# Tuning a nanobody against a Paenibacillus sRNA regulator

The target is the N-terminal region of a sugar transport-related sRNA regulator from Paenibacillus.

Target sequence: MLTIEHYLTLYRRFADKLRDEVEVSLVDVADALYCTERNARLILRKLSEESFIEWKAGQGRGNRSRIIFREDNESLLLGLAQKFTEAGDCNKAFHLLQTFSADTATIEIFMAWMSNGLSSL

Starting nanobody sequence: QVQLQESGGGLVQAGGSLRLSCAASGTSVSRHPFGWYRQAPGKERELVAGIFRSGYPIYADSVKSRFTISRDNAKNTVYLQMNSLKPEDTAVYYCAALESGVSATWYWGQGTQVTVSS

Folding the sequences together gives this model.
Amino acid sequence: MLTIEHYLTLYRRFADKLRDEVEVSLVDVADALYCTERNARLILRKLSEESFIEWKAGQGRGNRSRIIFREDNESLLLGLAQKFTEAGDCNKAFHLLQTFSADTATIEIFMAWMSNGLSSL
Amino acid sequence: QVQLQESGGGLVQAGGSLRLSCAASGTSVSRHPFGWYRQAPGKERELVAGIFRSGYPIYADSVKSRFTISRDNAKNTVYLQMNSLKPEDTAVYYCAALESGVSATWYWGQGTQVTVSS
Repeated sequence: MLTIEHYLTLYRRFADKLRDEVEVSLVDVADALYCTERNARLILRKLSEESFIEWKAGQGRGNRSRIIFREDNESLLLGLAQKFTEAGDCNKAFHLLQTFSADTATIEIFMAWMSNGLSSL
Repeated sequence: QVQLQESGGGLVQAGGSLRLSCAASGTSVSRHPFGWYRQAPGKERELVAGIFRSGYPIYADSVKSRFTISRDNAKNTVYLQMNSLKPEDTAVYYCAALESGVSATWYWGQGTQVTVSS
């Protein structure tokens, strides 16, 4: 799973439109990513190092991690879907949009617009 | 009720520039994906550039790097900056907005003529 897909998964699961910062446990992150807690920590570290998130790991017993999502979710999703479409993998692009977009109209427009050979610059 | 009004078209020499404007009323431009379309005589209407609600832009290959779509929320207006114009860009240009919902509805402007002389 690509780093951007990890970000989109965590955003969908944990982001709150009313708050910039969310609290999560490492167990909850592991459950969302279908992985071990060790792998969840490695994924969070990579996301933080690549500036997708700001991550403050919890300290001591009972502490929870705090995450700030730094990227615009829709722009990342559309950019990734466009890259798969340009590489000829339209099924992957459609799957990404179905998985992470809440807006059917966005999916329909993307598929219609990209079928005409459009690209972003 | 949503209305779109294009402006900024005209006659320009090849290599020149124009900026088209699409002023919206009855809605906020930030609530909709917008597209610029064009139709030359005897041809089908084609998408030139689109902008998603997030601000993510897309372009037809024929205009990539020459045209830029943008949005100004304060002026409630969508723009198409057209540089390095070619005679092949001659067309009526239309602004369109998608109203999302149970049934998708497109709002269209009346169009503005762009004529590029050689």

Residues are numbered sequentially along each chain, not by an antibody scheme. All structures and binding outcomes here are computed, not measured.

The site is mostly helical and centres on two stretches of the target, Glu74 to Gln82 and Asp103 to Trp113. From the binder's CDR2 loop, Phe52 rests on a largely hydrophobic patch formed by target Leu78, Thr106, Ile109, Phe110 and Trp113, with binder Arg53, Ser54, Tyr56 and Ile58 making contacts around it. Binder Pro33 in CDR1, along with Leu98 and Trp106 in CDR3, lies against target Ile109. Binder Trp106 and the framework residues Tyr37 and Leu47 also meet target Trp113.

Each trial is compared with the baseline, meaning the best design so far.

## 1. Phe52 to Thr and Tyr59 to Phe

The binder is altered by Phe52 to Thr and Tyr59 to Phe, and its predicted grip on the target loosens. Phe52 touches five target residues in the baseline, whereas Tyr59 has no steady partner. The variant cannot be placed reliably, so its contacts are unknown. Threonine is probably too short to cover the hydrophobic patch, although the two substitutions are not tested separately. The starting design remains the baseline.

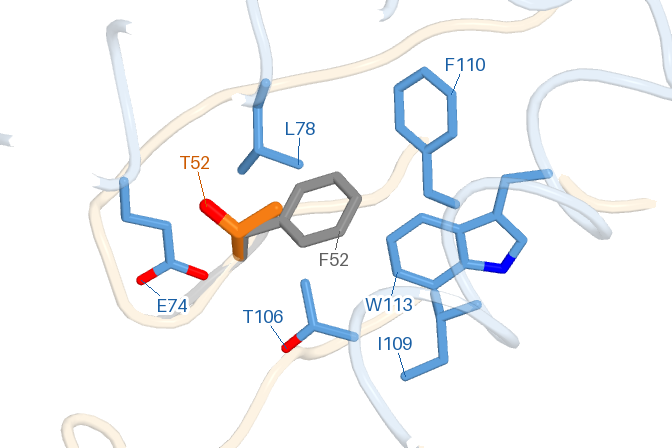
Phe52 to Thr, overlaid on the baseline pose near target Leu78, Ile109, Phe110 and Trp113, with the old side chain gray, the new one orange and target residues blue. The close-ups each come from a single predicted structure, whose polar contacts are dashed; the text follows the consensus of the predictions, so the two can differ.

## 2. Ile58 to Trp and Tyr59 to Ser

After Ile58 to Trp and Tyr59 to Ser, the modelled interface is plausibly less stable. Binder Ile58 normally sits against target Trp113, and the variant finds no dependable binding position. A bulky indole may crowd that spot, or removing the ring at 59 may unsettle the loop. Neither substitution is kept.

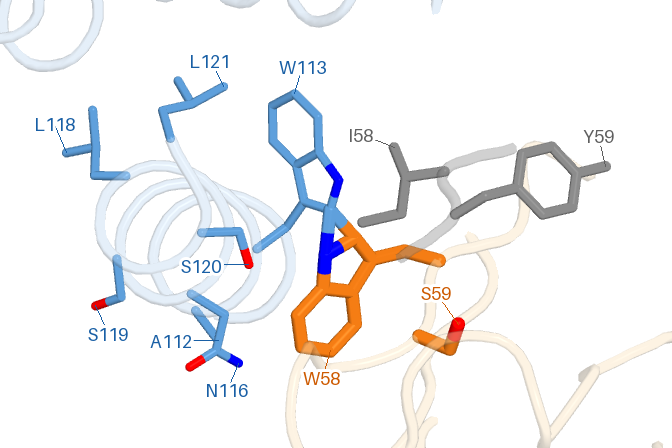
Ile58 to Trp and Tyr59 to Ser, with target Trp113, Asn116 and Leu118 to Leu121.

## 3. Tyr56 to Met and Tyr59 to Asp

With Tyr56 to Met and Tyr59 to Asp, predicted engagement of the target wanes. Binder Tyr56 lies over target Leu78 and Gly79 and hydrogen-bonds to Gln82, while the variant's placement is uncertain. Glycine leaves a shallow spot on a helix, which a flat ring may cover better than flexible methionine. The new charge at 59 could also contribute. The baseline stands.

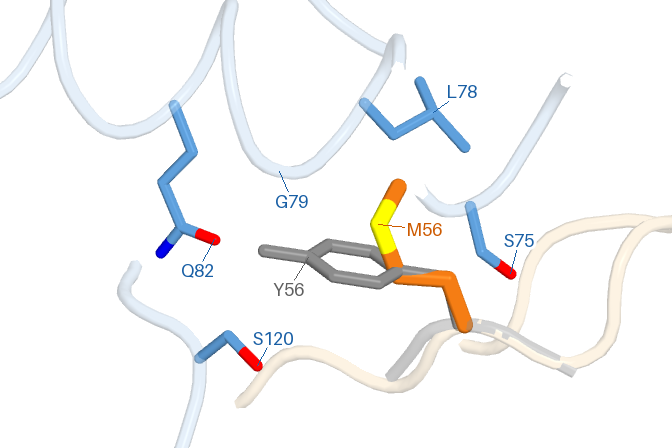
Tyr56 to Met, overlaid on the baseline pose beside target Leu78, Gly79 and Gln82.

## 4. Phe52 to Arg and Tyr59 to Arg

This trial tries Phe52 to Arg and Tyr59 to Arg; binding drops, per the model. No convincing complex emerges. Arginine at 52 would bring a charge onto the greasy surface that phenylalanine covers, and the cost of stripping water from that charge is a likely contributor. Both substitutions are discarded.

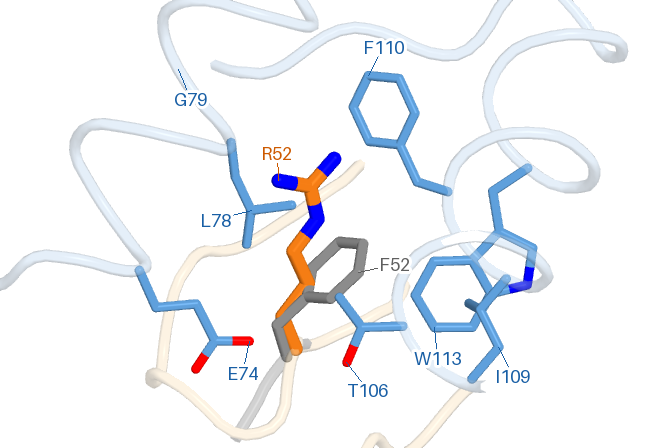
Phe52 to Arg, overlaid on the baseline pose among target Leu78, Thr106, Ile109, Phe110 and Trp113.

## 5. Arg53 to Lys and Ile58 to Leu

Modelling Arg53 to Lys and Ile58 to Leu suggests better binding. Lysine preserves the salt bridge that arginine makes with target Asp103. Leu58 keeps isoleucine's contact with target Trp113 and also reaches Met114, Leu118, Ser119 and Ser120. Leucine branches farther from the backbone, which may help it fit against the target's C-terminal end, though the gain belongs to the pair.

Elsewhere, binder Lys64 gains a hydrogen bond to the backbone of target Ser120. Binder Pro33 loses contact with target Ile109, and binder Tyr37 loses its hydrogen bond to target Trp113. Both substitutions enter the baseline.

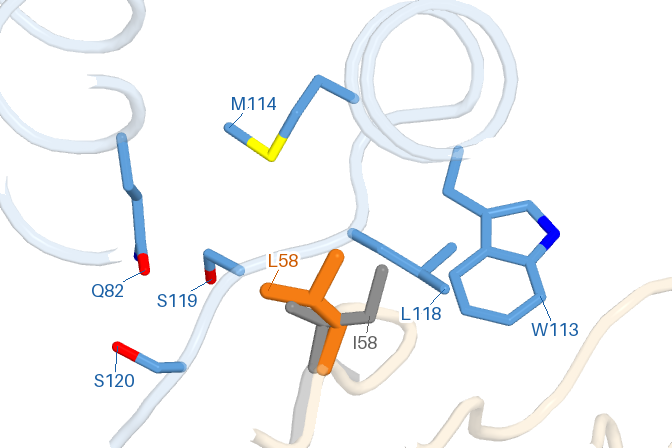
Ile58 to Leu, with target Trp113, Met114, Leu118, Ser119 and Ser120.

## 6. Leu58 to Ser and Tyr59 to Gln

There is reason to expect that Leu58 to Ser and Tyr59 to Gln make binding much weaker. In this baseline, binder Tyr59 touches target Leu121 and shares a backbone-to-backbone hydrogen bond with Ser119, so both positions engage the target's tail. The variant has no trustworthy docked position. Two smaller, polar side chains probably give up much of that packing. Neither is carried forward.

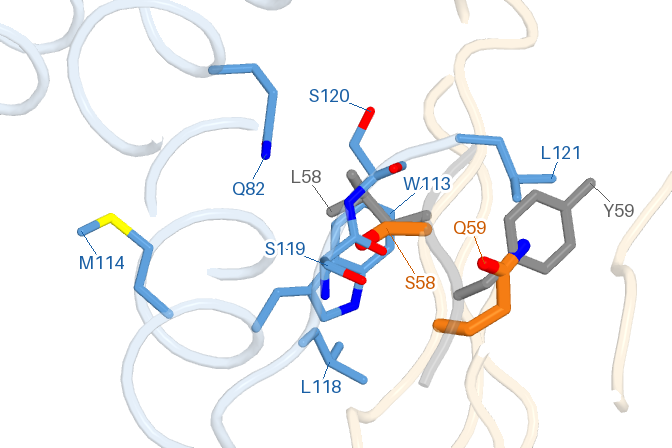
Leu58 to Ser and Tyr59 to Gln, with target Trp113, Met114 and Leu118 to Leu121.

## 7. Tyr56 to Phe and Ala104 to Leu

The binder is altered by Tyr56 to Phe and Ala104 to Leu, and its predicted grip tightens. Phe56 keeps the ring's contacts with target Ser75, Leu78 and Gly79 but, lacking a hydroxyl, forfeits the hydrogen bond to Gln82. In CDR3, Ala104 has no steady partner, whereas the longer Leu104 reaches target Ala105 and Glu108. Target Ile109 regains binder Pro33 and loses binder Trp106.

The hydrogen bond appears dispensable, and the added CDR3 packing may help, but their effects cannot be separated here. Both substitutions join the baseline.

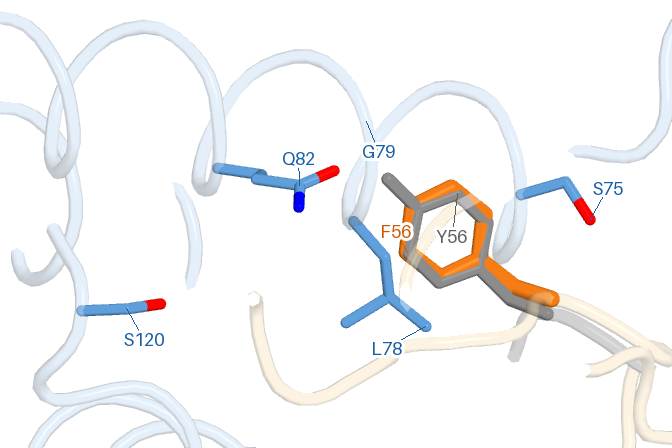
Tyr56 to Phe, with target Ser75, Leu78, Gly79 and Gln82.

## 8. Pro33 to Arg and Phe56 to Tyr

After Pro33 to Arg and Phe56 to Tyr, the computed interface is plausibly far less stable. The variant settles into no clear binding mode. Compact Pro33 rests on target Ile109, where a long, charged arginine would probably fit poorly. Tyrosine at 56 permits a defined complex in earlier designs, so arginine is the likelier reason that none appears here. The baseline is unchanged.

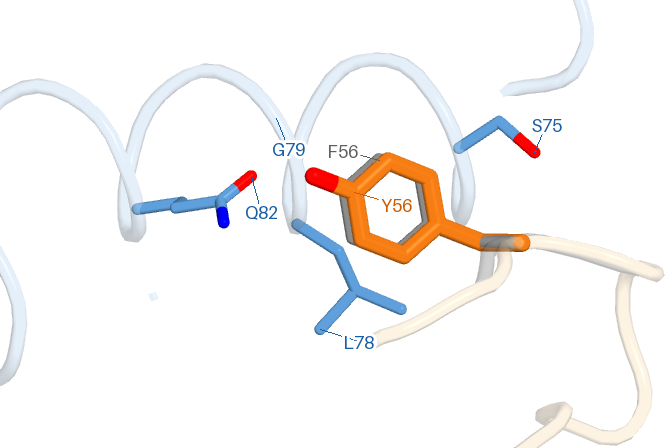
Phe56 to Tyr, overlaid on the baseline pose beside target Ser75, Leu78, Gly79 and Gln82.

## 9. Phe56 to Tyr and Tyr59 to Ser

Predicted engagement weakens with Phe56 to Tyr and Tyr59 to Ser. Tyr56 retains the ring contacts and restores the hydrogen bond to target Gln82. Binder Tyr59 by now only grazes target Leu118, and serine there makes no lasting contact. An added hydrogen bond need not be a net gain, because both partners must give up bonds to water. The loss could also come from position 59. Neither substitution is kept.

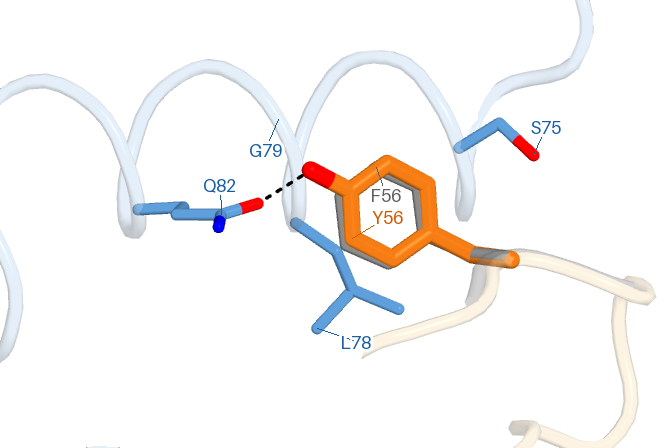
Phe56 to Tyr, with target Ser75, Leu78, Gly79 and Gln82.

## 10. Phe56 to Met and Leu58 to Val

This trial tries Phe56 to Met and Leu58 to Val; binding drops sharply, per the model. The variant's position is too uncertain to read contacts from. Methionine removes the flat ring over target Gly79, and valine may be too short to span target Trp113, Met114 and Leu118 as leucine does. Hydrophobicity without the matching shape seems insufficient. The baseline stays.

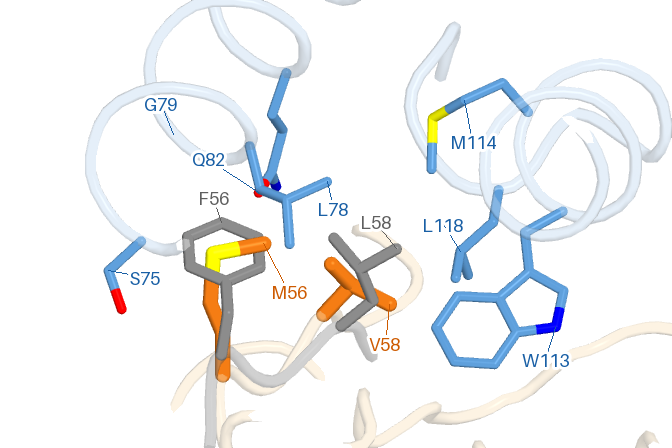
Phe56 to Met and Leu58 to Val, with target Leu78, Gly79, Trp113, Met114 and Leu118.

## 11. Leu58 to Pro and Tyr59 to Gly

Modelling Leu58 to Pro and Tyr59 to Gly suggests much poorer binding. No reliable arrangement replaces leucine's packing around target Trp113. Proline restricts the backbone and removes an amide hydrogen, while glycine adds flexibility, so the pair may also distort this end of CDR2. Both are dropped.

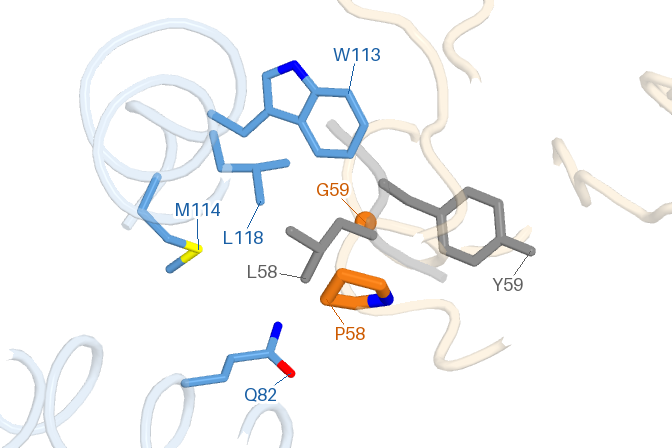
Leu58 to Pro and Tyr59 to Gly, overlaid on the baseline pose near target Trp113, Met114 and Leu118.

## 12. Phe52 to Pro and Lys53 to Gly

There is reason to expect that Phe52 to Pro and Lys53 to Gly make binding far weaker. The pair removes both the ring on the central hydrophobic patch and the charge that pairs with target Asp103, and the complex becomes ill defined. Either loss, or a change in loop shape, could be responsible. The baseline holds.

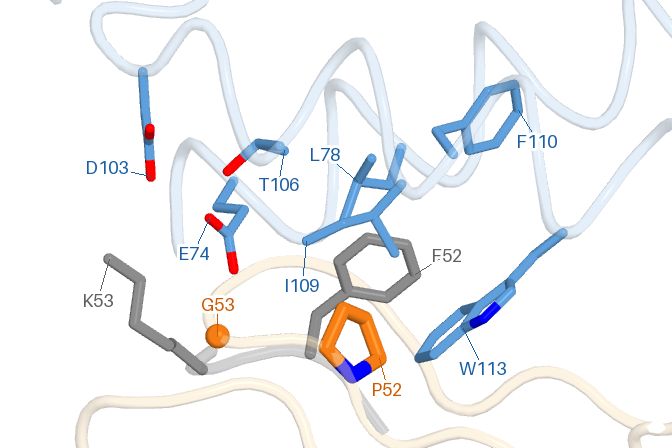
Phe52 to Pro and Lys53 to Gly, overlaid on the baseline pose near target Leu78, Asp103, Ile109 and Phe110.

## 13. Phe52 to Val and Phe56 to Tyr

The binder is altered by Phe52 to Val and Phe56 to Tyr, and its predicted grip loosens greatly. The variant cannot be docked with confidence. Valine is nonpolar but probably cannot bridge target Leu78 and Phe110, on separate helices, as phenylalanine does. The hydroxyl at 56 may add to the cost. Neither substitution is retained.

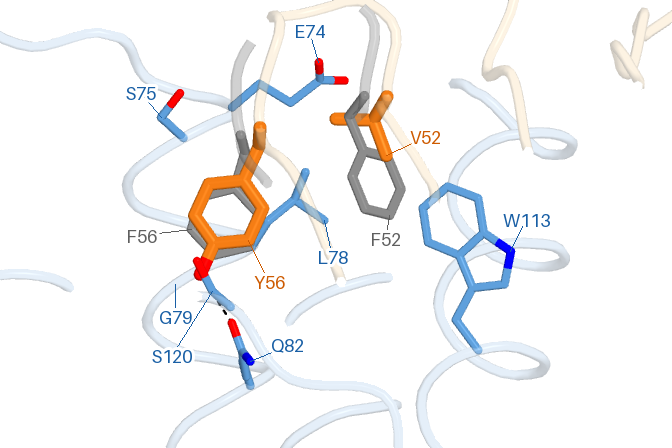
Phe52 to Val and Phe56 to Tyr, with target Glu74, Leu78, Gly79, Gln82 and Trp113.

## 14. Phe52 to Tyr and Tyr59 to Phe

After Phe52 to Tyr and Tyr59 to Phe, the modelled interface is plausibly much less stable. Just one hydroxyl is added and another removed, yet no clear binding position remains. Since Tyr59 merely brushes target Leu118, the likelier cause is a polar group forced into the hydrophobic patch at 52, though this is not isolated. The baseline is kept.

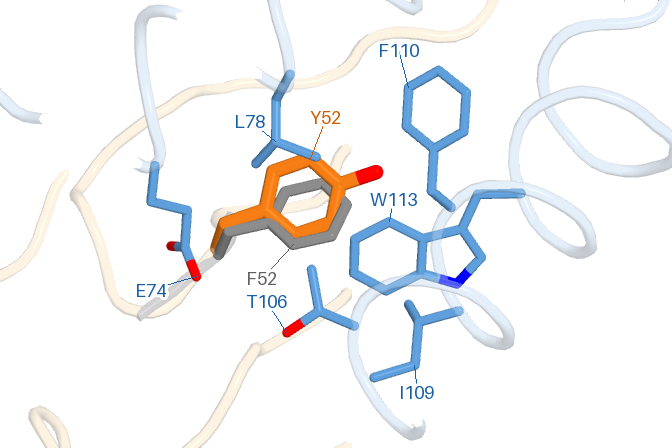
Phe52 to Tyr, overlaid on the baseline pose among target Leu78, Thr106, Ile109, Phe110 and Trp113.

## 15. Leu98 to Val and Trp106 to Tyr

With Leu98 to Val and Trp106 to Tyr, predicted engagement intensifies greatly. Binder Leu98 touches only target Ile109, while Val98 also meets Ala105 and Glu108. Binder Trp106 only skims target Trp113, while Tyr106 lies against Glu108 and hydrogen-bonds to it.

The nanobody also shifts on the target. Binder Pro33 gains target Ala105, and binder Leu47 gains target Ala112 and a backbone hydrogen bond to Asn116. In exchange, binder Phe52 leaves target Trp113, and binder Leu58 leaves target Met114 and Leu118. The two smaller side chains may together let CDR3 settle closer to the helix. Both enter the baseline.

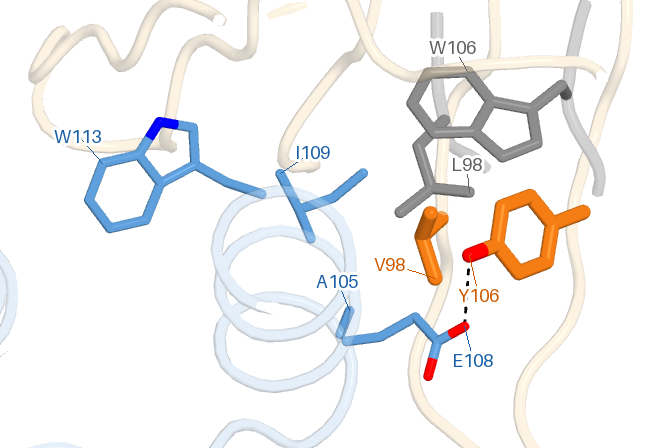
Leu98 to Val and Trp106 to Tyr, with target Ala105, Glu108, Ile109 and Trp113.

## 16. Arg31 to Ser and Phe56 to Tyr

This trial tries Arg31 to Ser and Phe56 to Tyr; binding drops steeply, per the model. Neither residue at binder position 31 contacts the target steadily, and Tyr56 keeps the ring's packing while adding the hydrogen bond to target Gln82. The contacts do not explain the loss. Both substitutions are set aside.

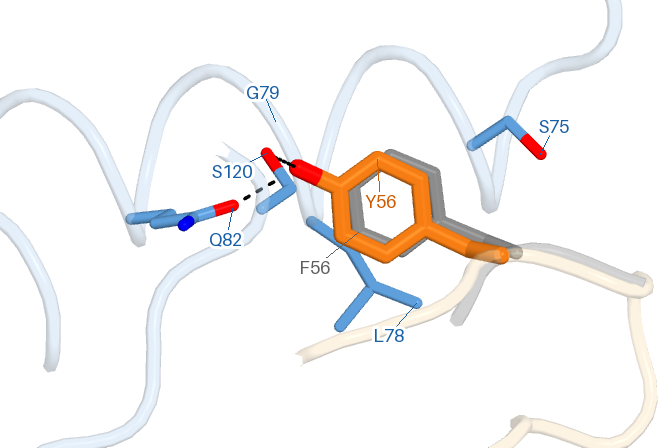
Phe56 to Tyr, with target Ser75, Leu78, Gly79, Gln82 and Ser120.

## The best design

The best design comes from trial 15 and carries Arg53 to Lys, Tyr56 to Phe, Ile58 to Leu, Leu98 to Val, Ala104 to Leu and Trp106 to Tyr. It is predicted to bind far better than the start, with a confidently modelled interface.

Final sequence: QVQLQESGGGLVQAGGSLRLSCAASGTSVSRHPFGWYRQAPGKERELVAGIFKSGFPLYADSVKSRFTISRDNAKNTVYLQMNSLKPEDTAVYYCAAVESGVSLTYYWGQGTQVTVSS

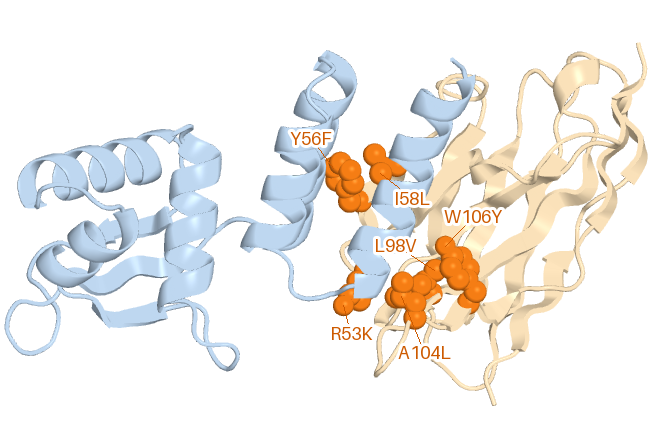
The whole final complex, with the target pale blue, the binder pale orange and side chains that differ from the start as orange spheres.

## What this target wants from a binder

The predictions favor a hydrophobic core in CDR2. Binder Phe52 covers target Leu78, Thr106, Ile109 and Phe110, binder Phe56 lies over target Ser75, Leu78 and Gly79, and binder Leu58 meets target Gln82, Phe110 and Trp113. Compact Pro33 and framework Leu47 extend the binder's nonpolar surface.

Around this core, they favor complementary polar groups. Binder Lys53 and Lys64 form salt bridges with target Asp103 and Glu86, respectively. Binder Ser54 hydrogen-bonds to target Glu74 and Ser75, and binder Ser100 to target Asp103 and Thr104. In CDR3, the preferred combination is a small branched Val98, a longer Leu104 and a hydrogen-bonding Tyr106, all gathered around target Glu108.

Because substitutions come in pairs, single-position rules remain inferences. With that limit, the predictions argue against replacing binder Phe52, even with tyrosine, and against methionine or tyrosine at 56, arginine at 33, and very bulky, short or backbone-restricting residues at 58. They also favor keeping Tyr59, whose backbone hydrogen-bonds to target Trp113 in the best design: every variant that changes it is predicted to bind less well.